Interviewer: A helix glutamine, hydrogen-bonded to a nanobody's framework, marks this site on a DUF1499 domain-containing protein from Photobacterium. Numbering runs sequentially along each chain, without an antibody scheme.

The target is: MKIIGFITAIGGLISGCADPQATPWQRQIDMPCDNKSHCVSTLEQREKFKLAPFTLTAKGIQRWSDIIAVAQTLPGAKLIEHDDTYFHIEVTSAVFGFVDDFEVKQHAQQLHVRSISRSGYSDFGVNRKRAHQFRTQLVEQQLIHDTSTTSD

The starting nanobody is: QVQLVESGGGLVQAGGSLRLSCAASGFTVRSNSMRWYRQAPGKEREWVAAIMRGGGFTYYADSVKGRFTISRDNAKNTVYLQMNSLKPEDTAVYYCNVLKDIGTKYVPDYWGQGTQVTVSA

This is the structural model for those sequences.
């Protein structure tokens, strides 16, 4: 049995450098949240961690680069990795100095979104607020359908 | 081939203004969202501003809101960054950037060589 769950946090330790021979970043986008109040995900069913779906418009399907660009406008965002269906942003909170990981994957005409803090008992709602900002900007750009009547 | 060339950097006193240009070739700035980044000595590269394709929505980092303006001239295939009320902390190399959708699953990331902006106290 092969275990593909080991995550090397090398990217979060390096000031301006990544070692090309280091163990590749392990994507966490498909993982559920842990039990701490510092994570939200579209794949979670538990109300405390759950995000409503992000459903792509026809424009959103064709303009993945714009979805990446919107995410990069989030406060404190730094794009770490991207390809044609996935991106990873590190987000540094100006108020608390915490580092959060914001991951997005395009699948089956939806965006799966996961936002989690690397440390701390609670994020004081920061990860959910960030996901809401992202949703609002994508709706404004007509990249996802407007279902904002539901709470995030 | 895709190419981005920044210009317009220089030395300016605090409170002054500069206008950076990013001349694009190999694609059109009208059909692509364009961005400016900067990197100060000893610091990580940071995003500064973006202009989206289509409706021309603009976005700014909090540190530059109200002072910097991103725009484009489709006829010249050029993106601009107007920088007003410059502060010493704006000192950095400024880079132009585009992510292109090329009709495949690959979204290539293109960067210019950068232009130096130095703001003296």
């Amino acid at each position: 049995m092969k275990i593909i769950g080991f995550i090397t946090a090398i990217g979060g330790l390096i000031s301006g450098c990544a070692d090309p021979q280091a163990t590749p970043w392990q994507r966490q986008i498909d993982m559920p949240c842990d039990n701490k109040s510092h994570c939200v995900s579209t794949l979670e069913q538990r109300e405390k961690f759950k995000l409503a779906p992000f459903t792509l418009t026809a424009k959103g399907i064709q303009r993945w680069s714009d979805i990446i660009a919107v995410a990069q406008t989030l406060p404190g965002a730094k794009l770490i990795e991207h390809d044609d269906t996935y991106f990873h942003i590190e987000v540094t909170s100006a108020v608390f100095g915490f580092v959060d990981d914001f991951e997005v994957k395009q699948h089956a005409q939806q965006l799966h979104v996961r936002s989690i803090s690397r440390s701390g008992y609670s994020d004081f709602g920061v990860n959910r607020k960030r996901a809401h900002q992202f949703r609002t900007q994508l709706v404004e750009q007509q990249l996802i359908h407007d279902t904002s009547t539901t709470s995030d | 081939q895709v190419q981005l060339v920044e210009s317009g950097g220089g030395l300016v006193q605090a409170g002054g203004s500069l206008r950076l240009s990013c001349a694009a070739s190999g694609f059109t700035v009208r059909s692509n969202s364009m961005r400016w980044y900067r990197q100060a000595p000893g610091k990580e590269r940071e995003w500064v501003a973006a202009i989206m394709r289509g409706g021309g929505f603009t976005y700014y980092a909090d540190s530059v809101k109200g002072r910097f303006t991103i725009s484009r001239d489709n006829a010249k295939n050029t993106v601009y960054l107007q920088m007003n009320s410059l502060k010493p902390e704006d000192t950095a190399v400024y880079y132009c950037n585009v992510l292109k959708d090329i009709g495949t699953k690959y979204v290539p990331d293109y960067w210019g060589q950068g232009t130096q902006v130095t703001v003296s106290a």

How do they meet?

Designer: That glutamine, Q72, bonds to binder R35 and Y37. The binder's CDR2 loop lies against target helices, while CDR3 reaches target S65, H82 and D84. All structures and outcomes here are predictions, so experiments might show something different.

Interviewer: What is the effect of F57L+K105H?

Designer: Predicted binding suffers. Binder F57 originally rests on target Q141, and binder K105 shares a backbone hydrogen bond with target D84. The variant cannot be placed reliably, so its contacts are unknown.

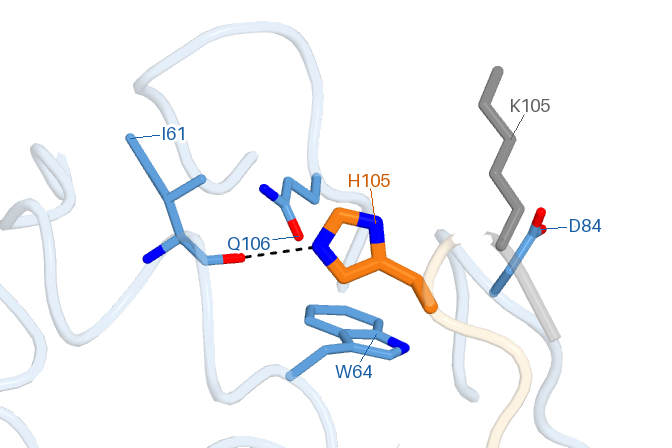
K105H near target W64 and D84, with the old side chain gray, the new one orange and target residues blue. These views use one predicted model apiece and draw its polar contacts as dashes; a bond that most other predictions lack is treated as absent in the text.

Interviewer: Is M52L+V107L tolerated?

Designer: No, predicted affinity falls sharply. Binder M52 lies against target D66, A69 and Q141, and binder V107 against target S65 and D84. Leucine's shape may fit either spot poorly, but no dependable pose shows which.

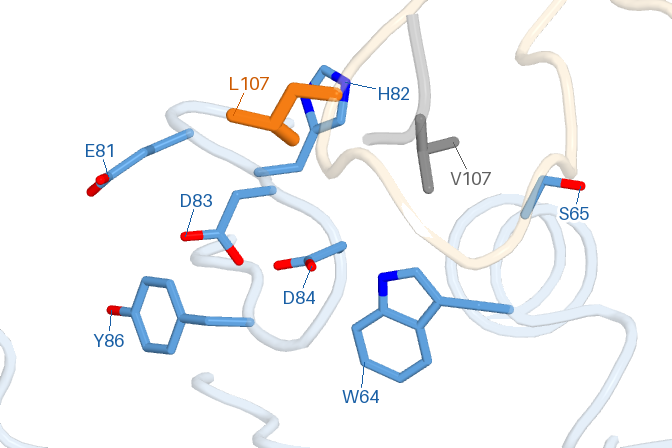
V107L laid onto the earlier pose, near target S65, H82 and D84.

Interviewer: How does S33R alter the interaction?

Designer: It greatly diminishes the modelled interaction. S33, in CDR1, hydrogen-bonds to target D66. Arginine would complement that charge but may be too bulky here; its placement is uncertain.

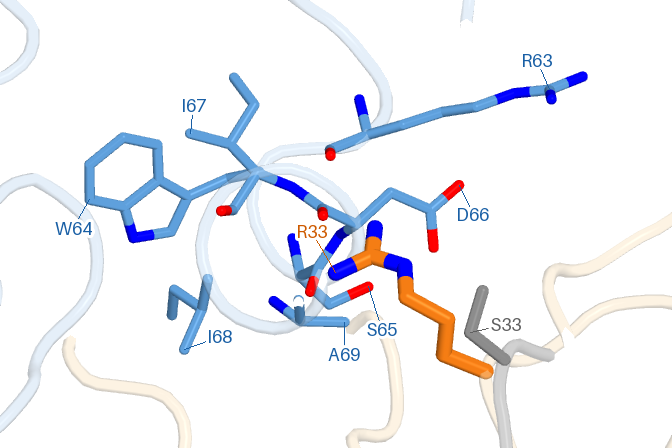
S33R laid onto the earlier pose, near target S65, D66 and A69.

Interviewer: What would Y59L+D109Y do?

Designer: It would weaken predicted binding, leaving no clear pose. Binder Y59 rests on target T73 and hydrogen-bonds to E140 and Q141, bonds a leucine side chain cannot make. Binder D109 only grazes target H82, so Y59L is the likelier cause.

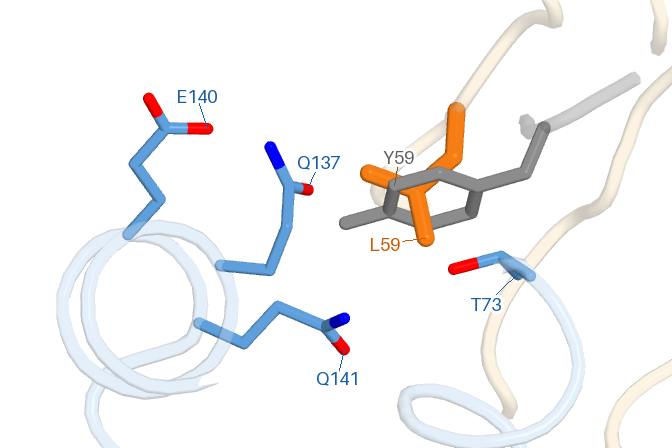
Y59L near target T73, E140 and Q141.

Interviewer: How would you characterise Y59G+K105I?

Designer: Very unfavourable for predicted binding. Glycine removes the ring and hydroxyl facing the target helices, while isoleucine removes a positive charge beside target D84. Either could matter, and the new contacts are unresolved.

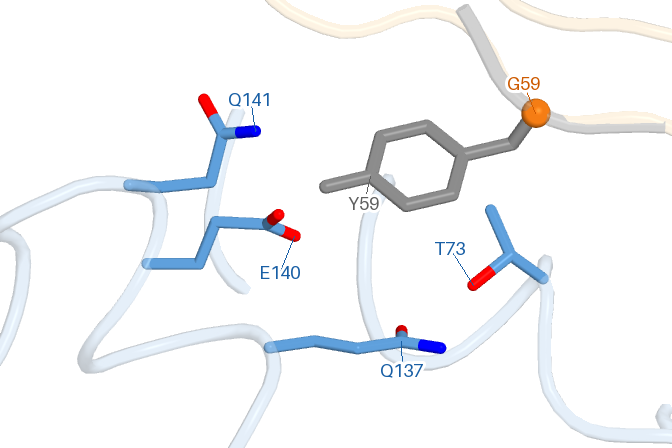
Y59G laid onto the earlier pose, near target T73, E140 and Q141.

Interviewer: Is Y59W tolerated on its own?

Designer: No, computed affinity drops. There is no trustworthy pose, but an aromatic ring alone seems insufficient. Tyrosine's size and hydroxyl probably suit target E140 and Q141 better.

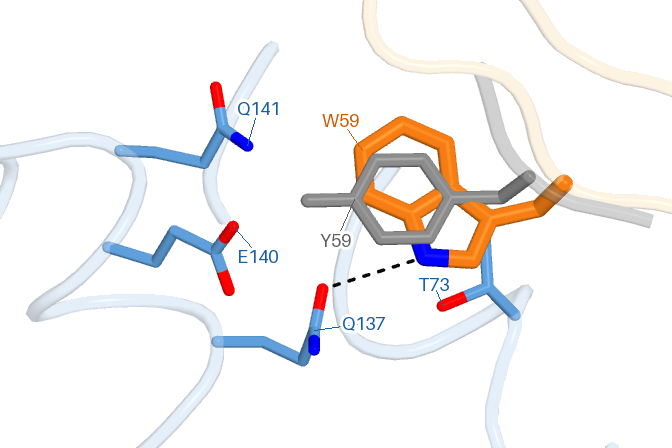
Y59W near target T73, E140 and Q141.

Interviewer: How does D101L affect the interaction?

Designer: The predicted interaction is diminished. D101, in CDR3, hydrogen-bonds to both the backbone and side chain of target S65. Leucine's position is unclear, but its side chain cannot replace those bonds.

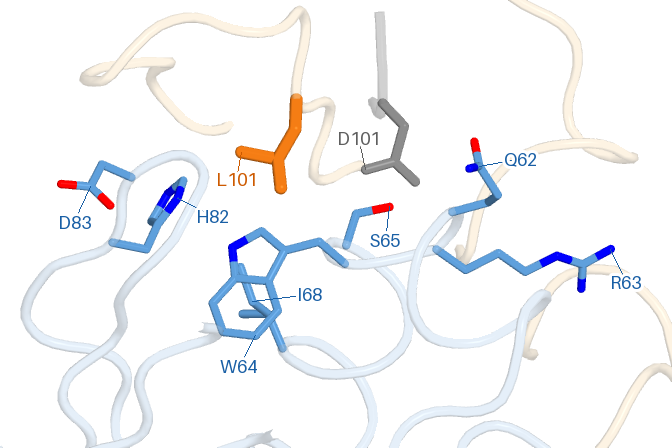
D101L near target R63, W64 and S65.

Interviewer: What would F57L do alone?

Designer: It would weaken modelled binding, even without K105H. Leucine may substitute poorly for the flat ring against target Q141, though the variant has no reliable placement.

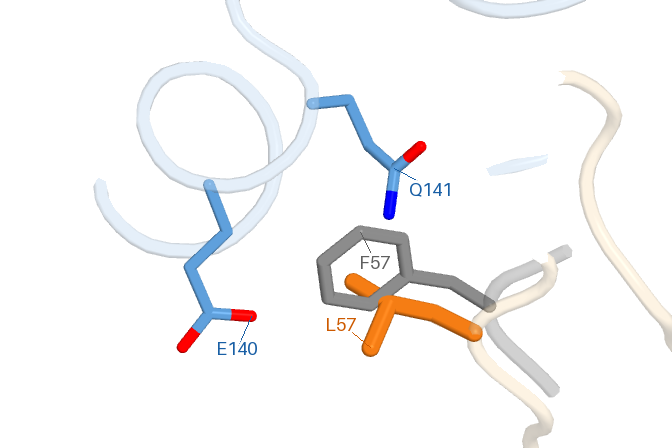
F57L near target E140 and Q141.

Interviewer: What is the effect of D101M+D109G?

Designer: Predicted binding suffers badly, and the pose is uncertain. Methionine cannot reproduce aspartate's bonds to target S65, and glycine may loosen CDR3. This round cannot separate the two.

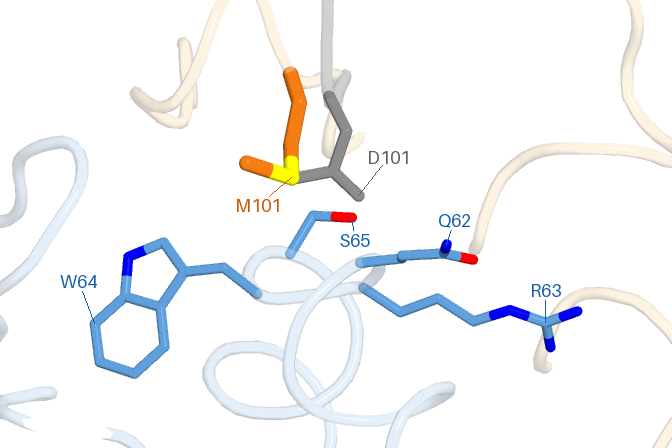
D101M laid onto the earlier pose, near target R63 and S65.

Interviewer: Is F57Q+Y106R tolerated?

Designer: Yes, with predicted affinity about unchanged. Binder Q57 only brushes target Q141, and binder position 106 skims target D84 before and after. These contacts don't explain why the pair fares better than F57L. The starting design remains the running best.

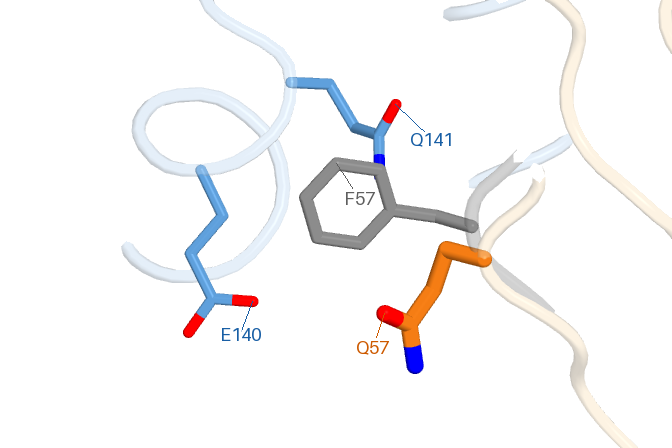
F57Q near target E140 and Q141.

Interviewer: How does G54D alter the interaction?

Designer: It greatly enhances the predicted interaction. G54, in CDR2, has no steady target contact, whereas aspartate forms salt bridges with target K59 and R63. Pairing with that positive patch apparently outweighs binder R53's lost packing against target D66. G54D joins the running best.

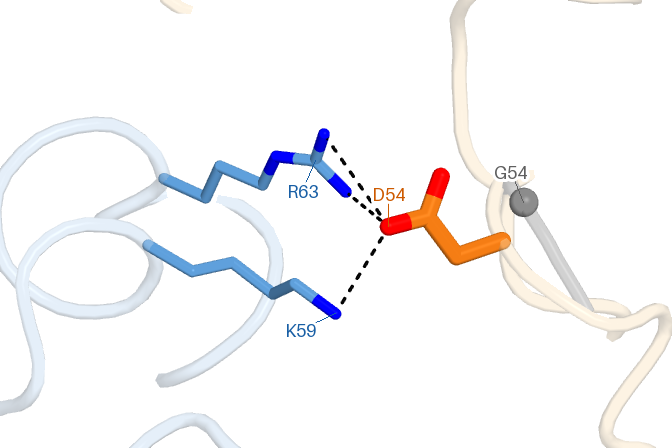
G54D near target K59 and R63.

Interviewer: What would adding P108Y+D109E do?

Designer: It would strengthen predicted binding, and both changes carry forward. Binder E109 hydrogen-bonds to target H82, which the shorter aspartate hardly reaches. Position 108 has no steady contact either way, though replacing proline may reshape CDR3.

The pose shifts: binder W47 meets target Q72, binder T104 meets target I61, and binder D101 bonds to target W64's backbone. Binder K105 loses its backbone bond to target D84, and binder V107 its hold on target H82. Neither change earns sole credit.

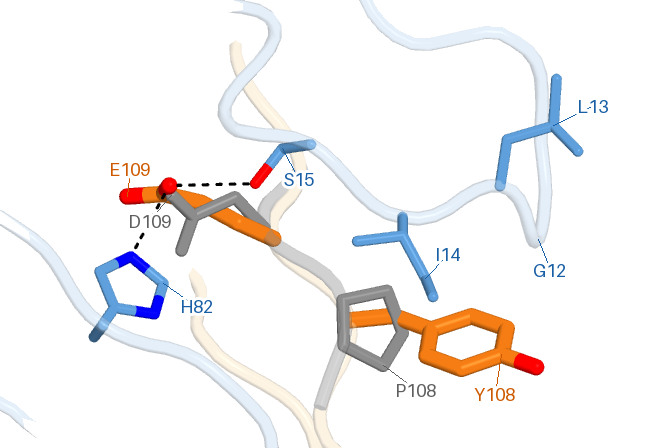
P108Y+D109E near target L13 and H82, with the old binder laid onto the new pose.

Interviewer: How would you characterise M52F+D101G+T104P+Y106R?

Designer: Favourable: computed binding improves, and all four enter the running best. Binder F52 keeps methionine's partners and adds target V70, a plausible hydrophobic match. G101 gives up aspartate's hydrogen bonds, but P104 makes a backbone bond with target W64, staying against Q62 while leaving I61. R106 touches target D84 more lightly than tyrosine does.

The pose moves again. Binder Y59 gains contacts with target Q137 and E140, and binder L99 with target A69, while binder S33, W47 and F57 let go of target D66, Q72 and Q141 respectively. The gain belongs to the combination.

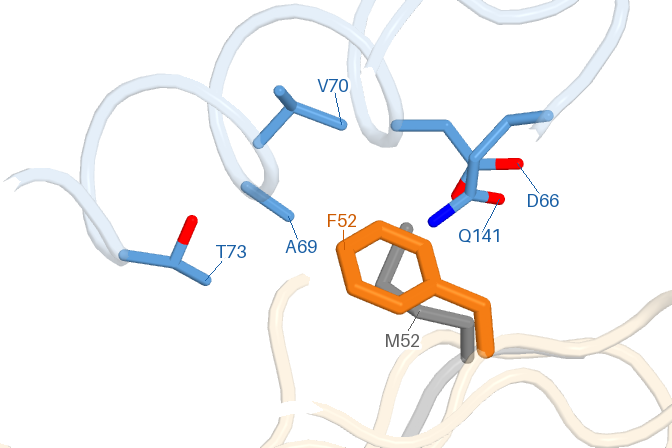
M52F near target D66, A69, V70 and Q141.

Interviewer: Is F52L+D54G+K100P+K105R tolerated?

Designer: No, much predicted affinity is lost, and no convincing pose emerges. D54G removes the charge that pairs with target K59 and R63, probably a major cost given G54D's effect alone. Leucine also offers less surface to target A69 and V70. The two binder lysines sit by target S65 and D84, and replacing them may disturb CDR3.

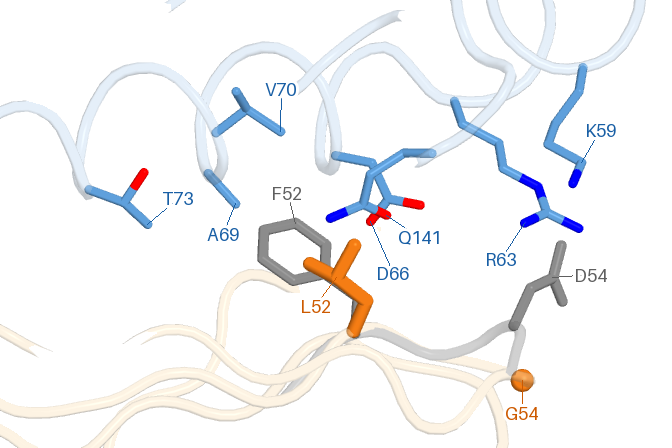
F52L+D54G laid onto the earlier pose, near target K59, R63, A69 and V70.

Interviewer: How does Y59H+R106N alter the interaction?

Designer: The modelled interaction is diminished. Binder H59 stays against target Q137 but lacks the hydrogen bond to E140, the likely cost, since position 106 still just grazes target D84. New contacts from binder F57 to target Q141 and binder K105 to target Q106 apparently don't compensate.

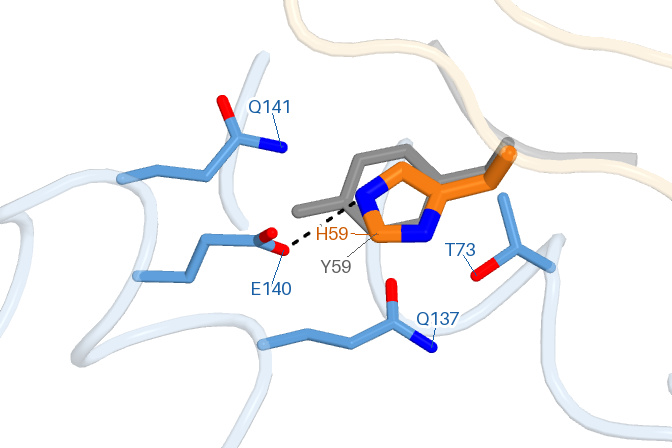
Y59H near target Q137 and E140.

Interviewer: What would D54R do?

Designer: It would weaken predicted binding severely. Both salt bridges disappear, and arginine puts a positive charge near target K59 while leaning on Q141 and Q142. The pose shifts, and binder R53 loses its bond to target S65. This suggests negative charge is what matters at 54.

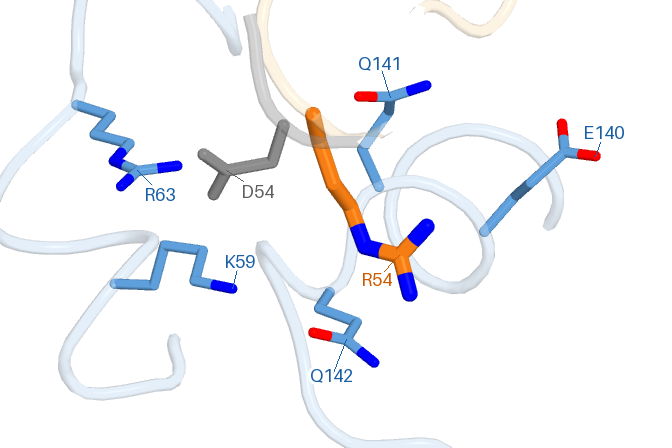
D54R near target K59, R63, Q141 and Q142.

Interviewer: Which design is best overall?

Designer: The one carrying M52F+G54D+D101G+T104P+Y106R+P108Y+D109E. It is predicted to bind far better than the start, with a confidently modelled interface.

Its sequence is: QVQLVESGGGLVQAGGSLRLSCAASGFTVRSNSMRWYRQAPGKEREWVAAIFRDGGFTYYADSVKGRFTISRDNAKNTVYLQMNSLKPEDTAVYYCNVLKGIGPKRVYEYWGQGTQVTVSA

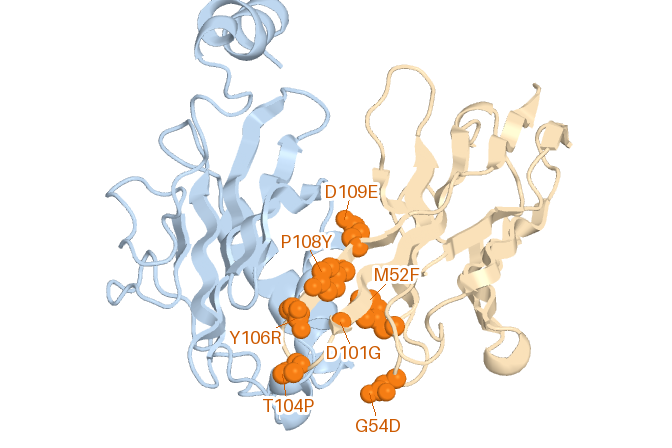
The whole final complex, with the target pale blue, the binder pale orange and side chains that differ from the start as orange spheres.

Interviewer: What does this target want from a binder?

Designer: Most clearly, the predictions favour an acidic residue at binder 54, facing target K59 and R63. They also favour tyrosine at 59, bonding to target E140, and, as part of a combination, phenylalanine at 52 against target A69 and V70. Binder R53 pairs with target D66. In the framework, R35 and Y37 hold target Q72, E44 pairs with target K78, and W47 covers target T73.

In CDR3, the favoured design sets nonpolar L99 and V107 against target I68, and P104's backbone against target W64. The changes retained in that loop are supported only in groups.

The predictions argue against positive charge at binder 54, arginine at 33, leucine at 57 or 101, and replacing Y59. Leucine at 52 is also suspect, though it appears only alongside other changes.